User: A tryptophan on a strand marks this site on the Cupin 2 conserved barrel domain protein. How does my minibinder meet it?

Target: MFKMLRGEEARVVETWPGIRRKTLALGERTLLLEVSLKAGAVSKPHSHGNEQIGYVVRGKIKLRIGEEVHYLSQGDAYVIPGNVDHETEAIEDSVVVEVFSPPHELFKRDLEV

Starting binder: QRRRRLKRLFRRMLRRLLRRARRLLRRAKRDGADEADIDTLSELEAIIESWIAYFSSDDESEGVVSDDAFLDLADFMEDMLDELERRLRRRRQ

The two are predicted to dock like this:
């Protein structure tokens, strides 16, 4: 199990156009992710069983959770319950940190390559 | 020009990946695969659809992804689909 990763050494993957991820830590029950979003970029993830908690490090995002729309800026945090449809749009260049429990199957493979 | 040819190639690659992801998703749902695997396939479908839309636009912007970065992403997706297909075959046995 990886215990430490310096951020500049992390693999960068552009999951969605304009949205890049760095998987920074992987535990048995959780995964920590940093996401960089260019202004106007939109993710379109389906729901997943994982609970997802995020924190806006910089910028401003529009987050749709189910039918609810939230605008979040630096210092704001959110919880996306498991199995709830969600999507994120960056209103301006943004950075968020997200935790997944259990670890997200696609993102944890970033550390296995 | 060369850029336009590359966009057509990438769209073709993505459409093949999309067809495969959809096939595996249907099979996973039919066979009662683990929810995590179904979630992964569903997310890959959405990711692939977004990239097809990106490469289908007339936007000439190069700043989002390089050719090499896209090829690495495509290889990653194909490897993930290979792994998911192996998991699905094991469960049927």
């Amino acid at each position: 199990m990886f215990k430490m990763l310096r951020g500049e050494e992390a693999r960068v993957v552009e999951t969605w156009p304009g949205i890049r991820r760095k998987t920074l830590a992987l535990g048995e029950r959780t995964l920590l992710l940093e996401v960089s979003l260019k202004a106007g970029a939109v993710s379109k993830p389906h729901s997943h069983g994982n609970e997802q908690i995020g924190y806006v490090v910089r910028g401003k995002i529009k987050l749709r959770i189910g039918e609810e729309v939230h605008y979040l800026s630096q210092g704001d945090a959110y919880v996306i319950p498991g199995n709830v449809d969600h999507e994120t749009e960056a209103i301006e260049d943004s950075v968020v940190v997200e935790v997944f429990s259990p670890p997200h199957e696609l993102f944890k493979r970033d550390l296995e390559v | 020009q060369r850029r336009r040819r590359l966009k057509r190639l990438f769209r073709r690659m993505l459409r093949r990946l999309l067809r495969r992801a959809r096939r595996l998703l249907r099979r996973a749902k039919r066979d009662g695969a683990d929810e995590a695997d179904i979630d992964t396939l569903s997310e890959l479908e959405a990711i692939i659809e977004s990239w097809i839309a990106y490469f289908s636009s007339d936007d000439e912007s190069e700043g989002v992804v390089s050719d090499d970065a896209f090829l690495d992403l495509a290889d990653f997706m194909e490897d993930m689909l290979d792994e998911l297909e192996r998991r699905l075959r094991r469960r049927r046995q």

Model: On the binder's second helix, Ala46, Ile47, Ser50 and Trp51 gather around that tryptophan, the target's Trp16. Binder Leu44, with Phe76 and Met80 from the third helix, covers target Leu106. The structures and binding outcomes here are all predictions, with no measurements behind them.

User: Is there any binding benefit from glycine 63 to serine?

Model: No predicted benefit, and no harm. Neither residue keeps up a contact with the target from this binder loop, and the starting sequence remains the working design.

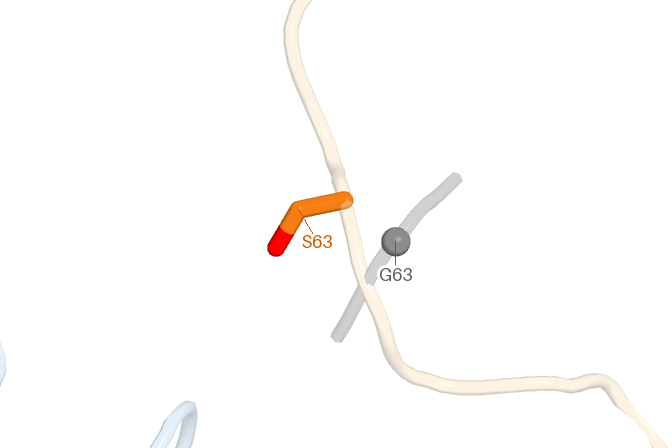
Glycine 63 to serine, with no target residue near enough to draw; close-ups show the old side chain gray, the new one orange and target residues blue. Only one of the repeated predictions is pictured each time, with dashes for its possible hydrogen bonds; the text counts only contacts that most of the models share.

User: Does phenylalanine 76 to tryptophan make the binder less effective?

Model: No, it is predicted to be about equally effective. On the third helix, phenylalanine lies against target Leu106 and Arg109, whereas tryptophan meets Arg11, Val13, Thr15 and Leu106 and hydrogen-bonds to Asp110. Further contacts form elsewhere, but binder Leu44 leaves target Leu106. The rearrangement brings no net gain and is not kept.

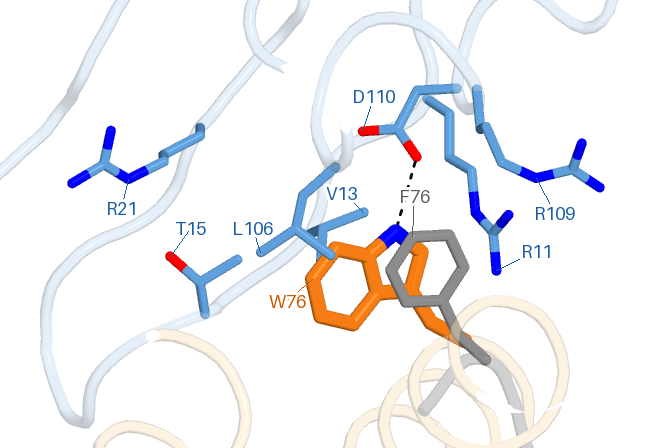
Phenylalanine 76 to tryptophan, with target residues including Arg11, Leu106, Arg109 and Asp110.

User: Assess whether serine 42 to aspartate damages binding.

Model: It doesn't; modelled binding is stable. This second-helix position has no lasting contact with the target, with or without the charge.

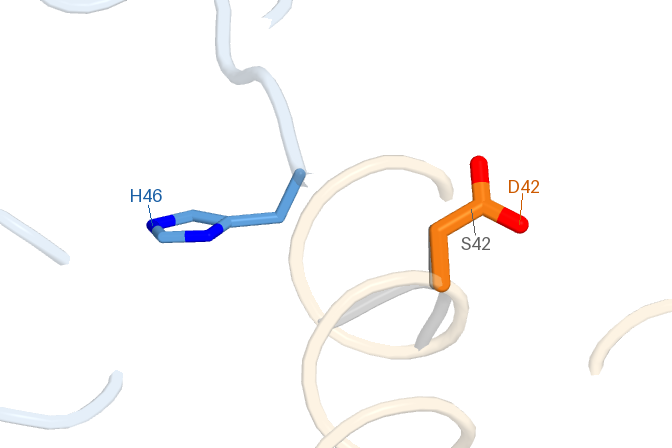
Serine 42 to aspartate, near target His46.

User: Any benefit from tryptophan 51 to valine?

Model: None. It's a large predicted liability. From the second helix, tryptophan spreads over target Glu14, Thr15, Trp16 and Pro17 and hydrogen-bonds to the Thr15 backbone. The mutant cannot be placed reliably on the target, probably because valine offers neither the broad ring nor a side-chain hydrogen-bond donor.

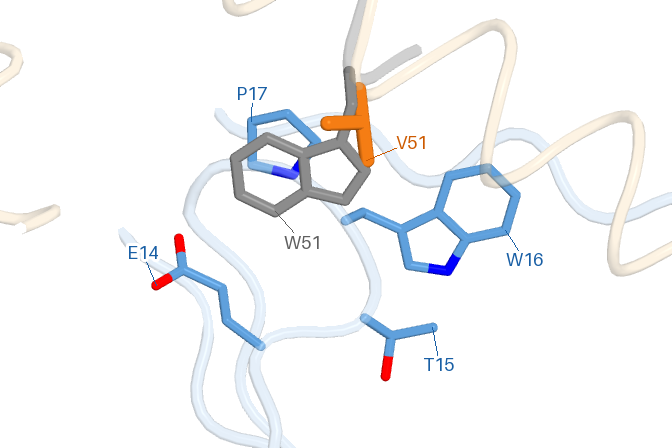
Tryptophan 51 to valine, overlaid on the earlier pose beside target Glu14, Thr15, Trp16 and Pro17.

User: Does serine 42 to isoleucine render the binder less effective?

Model: No, its computed binding is about the same. Isoleucine, like serine, finds no steady partner. Binder Phe76 picks up target Arg21 and binder Glu83 meets target Arg109, to no evident advantage, so the working design is unchanged.

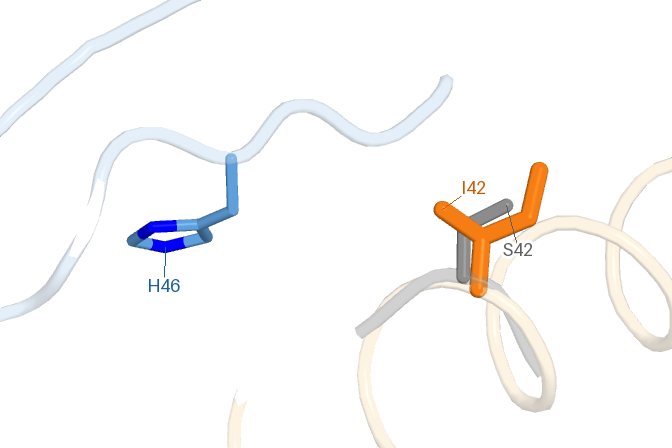
Serine 42 to isoleucine, near target His46.

User: Assess whether glycine 63 to isoleucine damages binding.

Model: It doesn't; predicted binding improves greatly. Where glycine has no stable contact, isoleucine rests on Ala41 in a target loop. The backbone of binder Val64 also gains a hydrogen bond to target Lys38, and binder Val65 and Leu73 settle against target Glu14. A nonpolar side chain seems to anchor the loop as small, polar serine does not. This mutant becomes the working design.

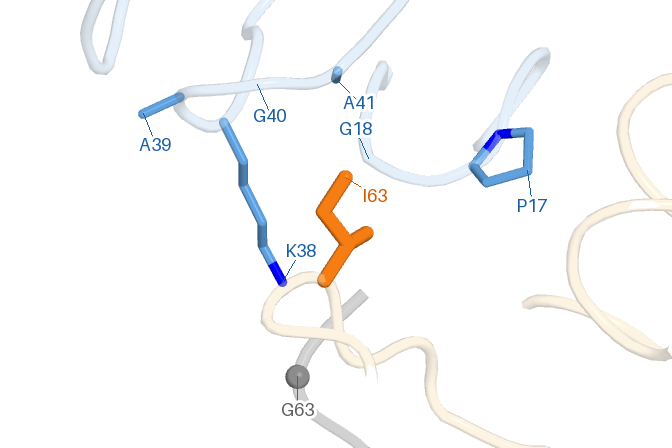
Glycine 63 to isoleucine, with the old binder overlaid on the new pose near target Pro17, Lys38 and Ala41.

User: Any binding benefit from leucine 44 to lysine?

Model: None; it is predicted to be a severe liability. Leucine on the second helix sits against target Leu106, and with lysine no dependable bound arrangement emerges. A charge probably suits this greasy contact poorly.

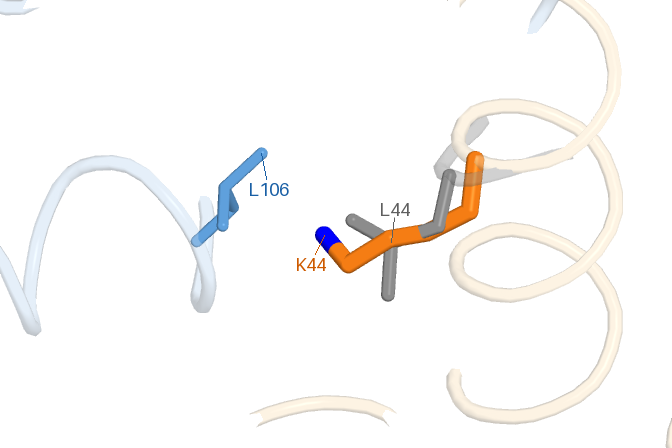
Leucine 44 to lysine, beside target Leu106.

User: Does alanine 69 to glycine make the binder less effective?

Model: Yes, less effective in the prediction. Alanine only grazes target Glu14, and glycine loses even that. Glycine's flexibility may also loosen the binder's third helix.

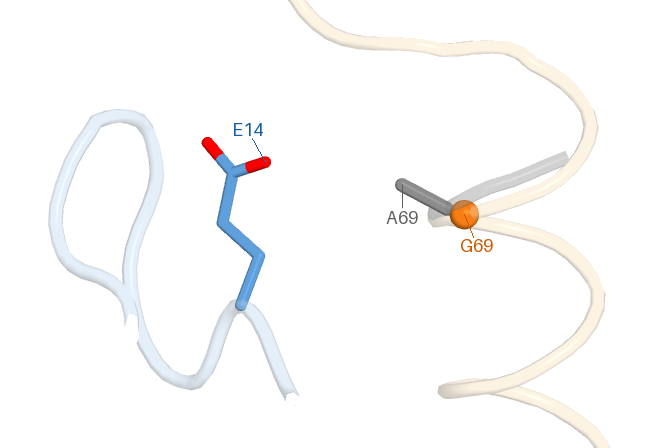
Alanine 69 to glycine, near target Glu14.

User: Assess whether arginine 86 to serine harms binding.

Model: It doesn't; expected binding holds steady. This third-helix arginine lies near the like charge of target Arg109, while serine makes no lasting contact. Any repulsion apparently costs little, and arginine stays.

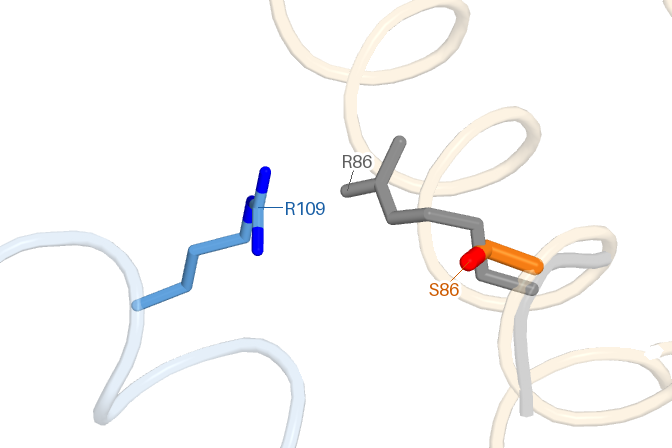
Arginine 86 to serine, near target Arg109.

User: Is anything gained from tryptophan 51 to serine?

Model: Nothing. Predicted binding is far worse. The mutant has no trustworthy placement, and serine is presumably too small to replace the ring lying across target Glu14 through Pro17.

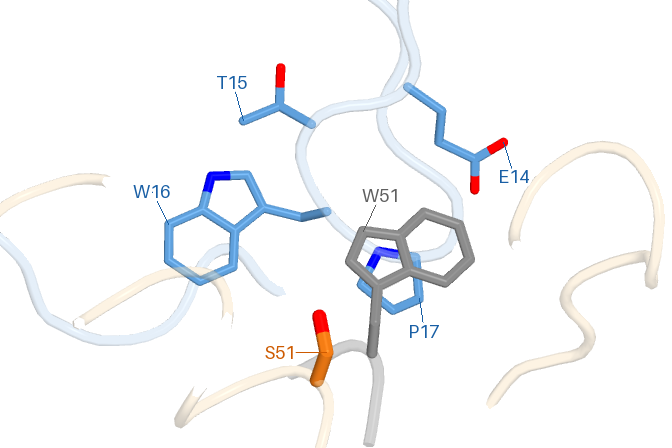
Tryptophan 51 to serine, with target Glu14, Thr15, Trp16 and Pro17.

User: Does glutamate 49 to arginine render the binder less effective?

Model: No, about equally effective as modelled. Glutamate on the second helix forms a salt bridge with target Lys44, and arginine has no steady partner. That bridge appears dispensable, though the working design retains it.

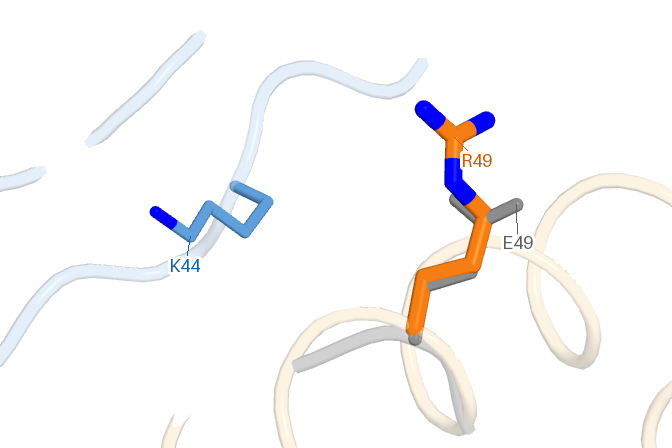
Glutamate 49 to arginine, beside target Lys44.

User: Assess whether isoleucine 63 to leucine damages binding.

Model: It does; predicted binding suffers. Leucine gives up target Ala41 and merely brushes Gly18, Lys38 and Ala39. Binder Val64 loses its hydrogen bond to target Lys38, although binder Phe76 gains target Arg11. Since both side chains are nonpolar and equal in size, isoleucine's branching near the backbone likely matters.

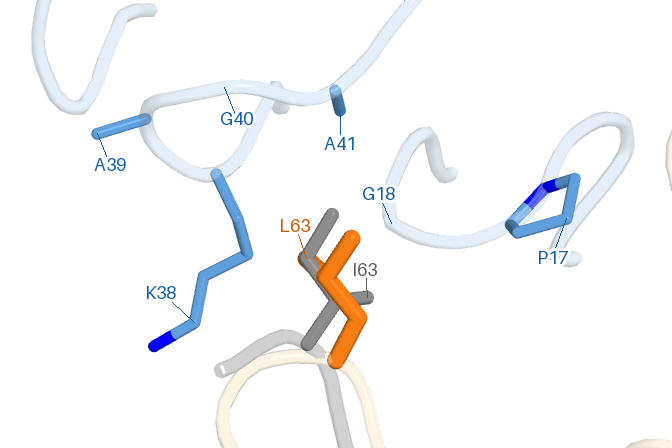
Isoleucine 63 to leucine, with target residues including Gly18, Lys38, Ala39 and Ala41.

User: Any benefit from tryptophan 51 to phenylalanine?

Model: None. It's a major computed liability. Phenylalanine still covers target Thr15, Trp16 and Pro17, but misses Glu14 and cannot donate the hydrogen bond to Thr15. Binder Ile63 gains target Pro17, while binder Val64 loses its bond to target Lys38. An aromatic ring alone seems insufficient; tryptophan's size, its ring NH or both may be needed.

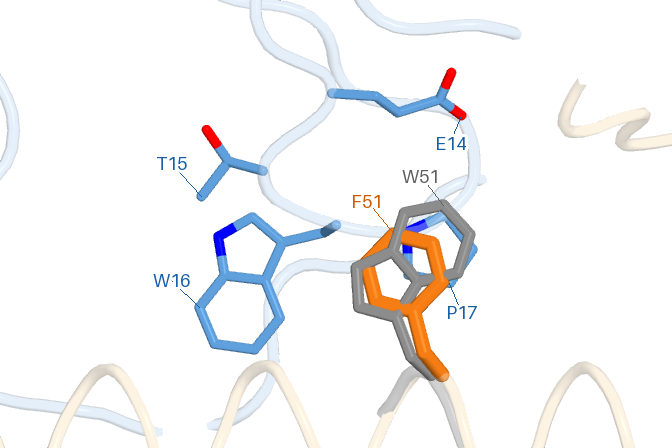
Tryptophan 51 to phenylalanine, with target Glu14, Thr15, Trp16 and Pro17.

User: Does leucine 73 to alanine make the binder less effective?

Model: No, it is predicted to be more effective. Leucine touches target Glu14 and Thr15, and alanine keeps only Glu14. Farther along the third helix, however, binder Phe76 reaches target Val113 and binder Asp79 forms a salt bridge with target Arg109. The smaller side chain may let the helix seat better. This mutation joins Ile63 in the working design.

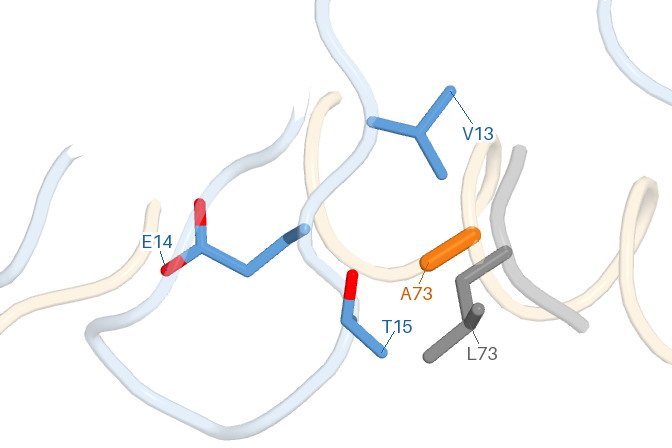
Leucine 73 to alanine, beside target Val13, Glu14 and Thr15.

User: Assess whether threonine 40 to histidine damages binding.

Model: It does; modelled binding weakens. Threonine on the second helix skims target Glu105 and Leu106, while histidine presses on both and on His104. Binder Leu84 also gains target Leu106, but binder Val65, Ala73 and Phe76 lose target Pro17, Glu14 and Val113, respectively. Added bulk here may shift the binder off its other contacts.

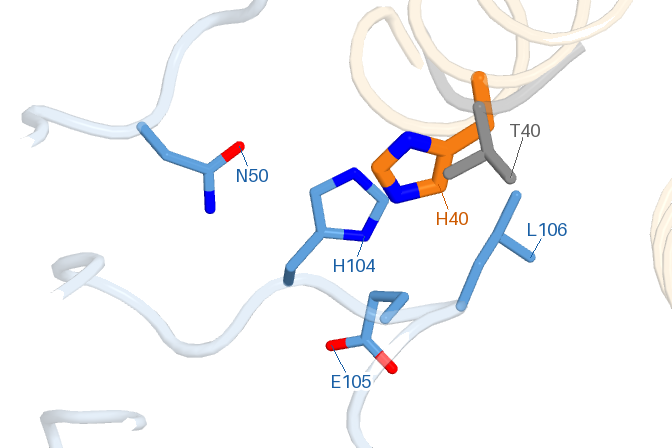
Threonine 40 to histidine, with target Asn50, His104, Glu105 and Leu106.

User: Any binding benefit from alanine 46 to leucine?

Model: Neither benefit nor harm is predicted. Leucine keeps alanine's contact with target Trp16 and adds Lys44 and His46. There seems to be room for it on the second helix, but it is not carried forward.

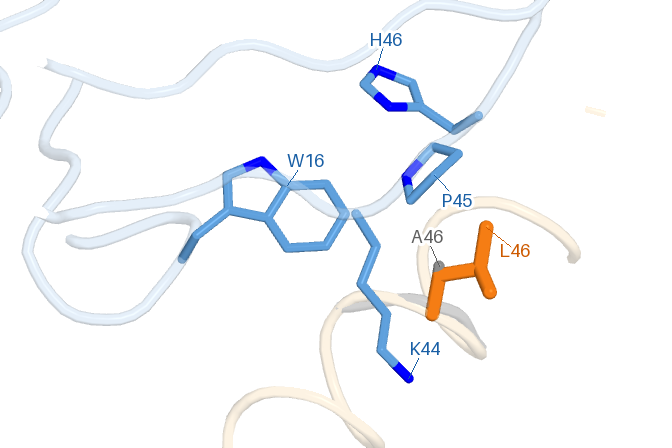
Alanine 46 to leucine, with target Trp16, Lys44, Pro45 and His46.

User: Does aspartate 79 to proline render the binder less effective?

Model: Yes, it is expected to bind less well. The salt bridge to target Arg109 dwindles to a faint touch. Binder Glu83 and Arg86 also part from that arginine, and binder Phe76 loses target Val113. Besides removing the charge, proline probably distorts the third helix.

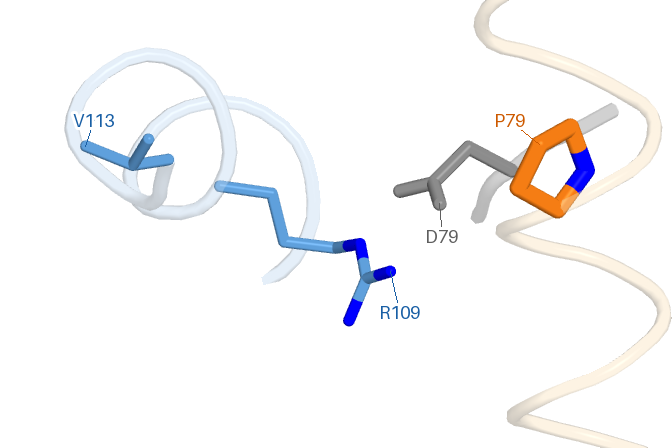
Aspartate 79 to proline, near target Arg109 and Val113.

User: Assess whether valine 65 to phenylalanine harms binding.

Model: It does; computed binding suffers. Valine in the binder's loop touches target Glu14 and Pro17, whereas phenylalanine holds only Glu14, and binder Phe76 loses target Val113. The ring may be too bulky to sit as valine does.

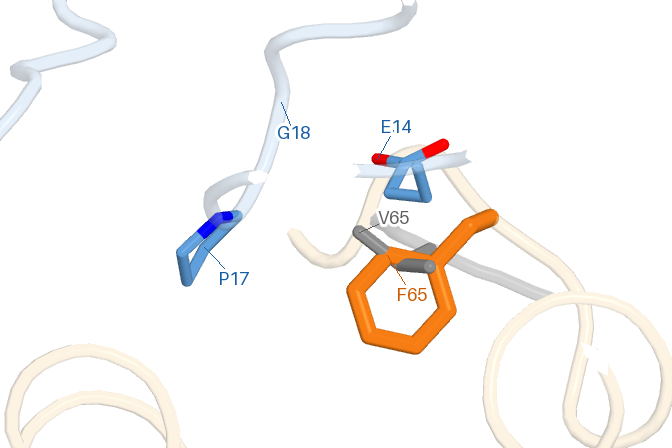
Valine 65 to phenylalanine, with target Glu14, Pro17 and Gly18.

User: Any benefit from serine 50 to alanine?

Model: No benefit and no harm, by prediction. This second-helix position keeps target Trp16 but loses Lys44, and serine stays in the working design. Binder Phe76 again loses target Val113, which suggests that this contact alone is not decisive.

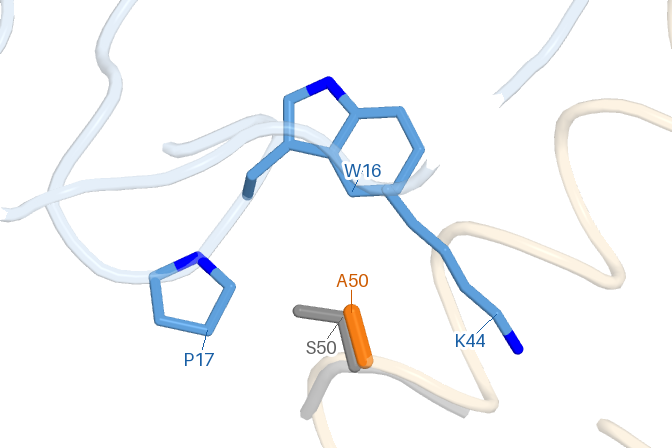
Serine 50 to alanine, with target Trp16, Pro17 and Lys44.

User: Which design is best overall?

Model: The one combining glycine 63 to isoleucine with leucine 73 to alanine. It is predicted to bind far better than the start, with a confidently modelled interface.

Final binder: QRRRRLKRLFRRMLRRLLRRARRLLRRAKRDGADEADIDTLSELEAIIESWIAYFSSDDESEIVVSDDAFLDAADFMEDMLDELERRLRRRRQ

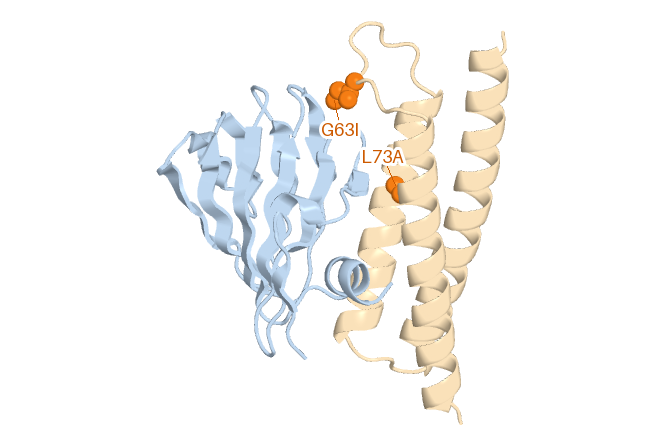
The final complex, with the target pale blue, the binder pale orange and the changed side chains, Ile63 and Ala73, as orange spheres.

User: What does this target want from a binder?

Model: The predictions favor tryptophan at binder position 51, lying across target Glu14, Trp16 and Pro17 and hydrogen-bonding to the Thr15 backbone, and nonpolar Leu44 against target Leu106. In the binder's loop, they favor side chains branched near the backbone: Ile63 on target Ala41 and Val65 on target Glu14 and Pro17. On the third helix, they favor a small Ala73, with Asp79 pairing with target Arg109. Binder Asp39, Glu43, Ile47, Tyr54 and Met80 also line the interface, but no mutant tests them.

They argue against shrinking binder Trp51, putting lysine at 44 or leucine at 63, adding rings at 40 or 65, and placing glycine at 69 or proline at 79. Binder positions 42, 46, 49, 50, 76 and 86 tolerate the mutations tried, and extra contacts there do not by themselves improve predicted binding.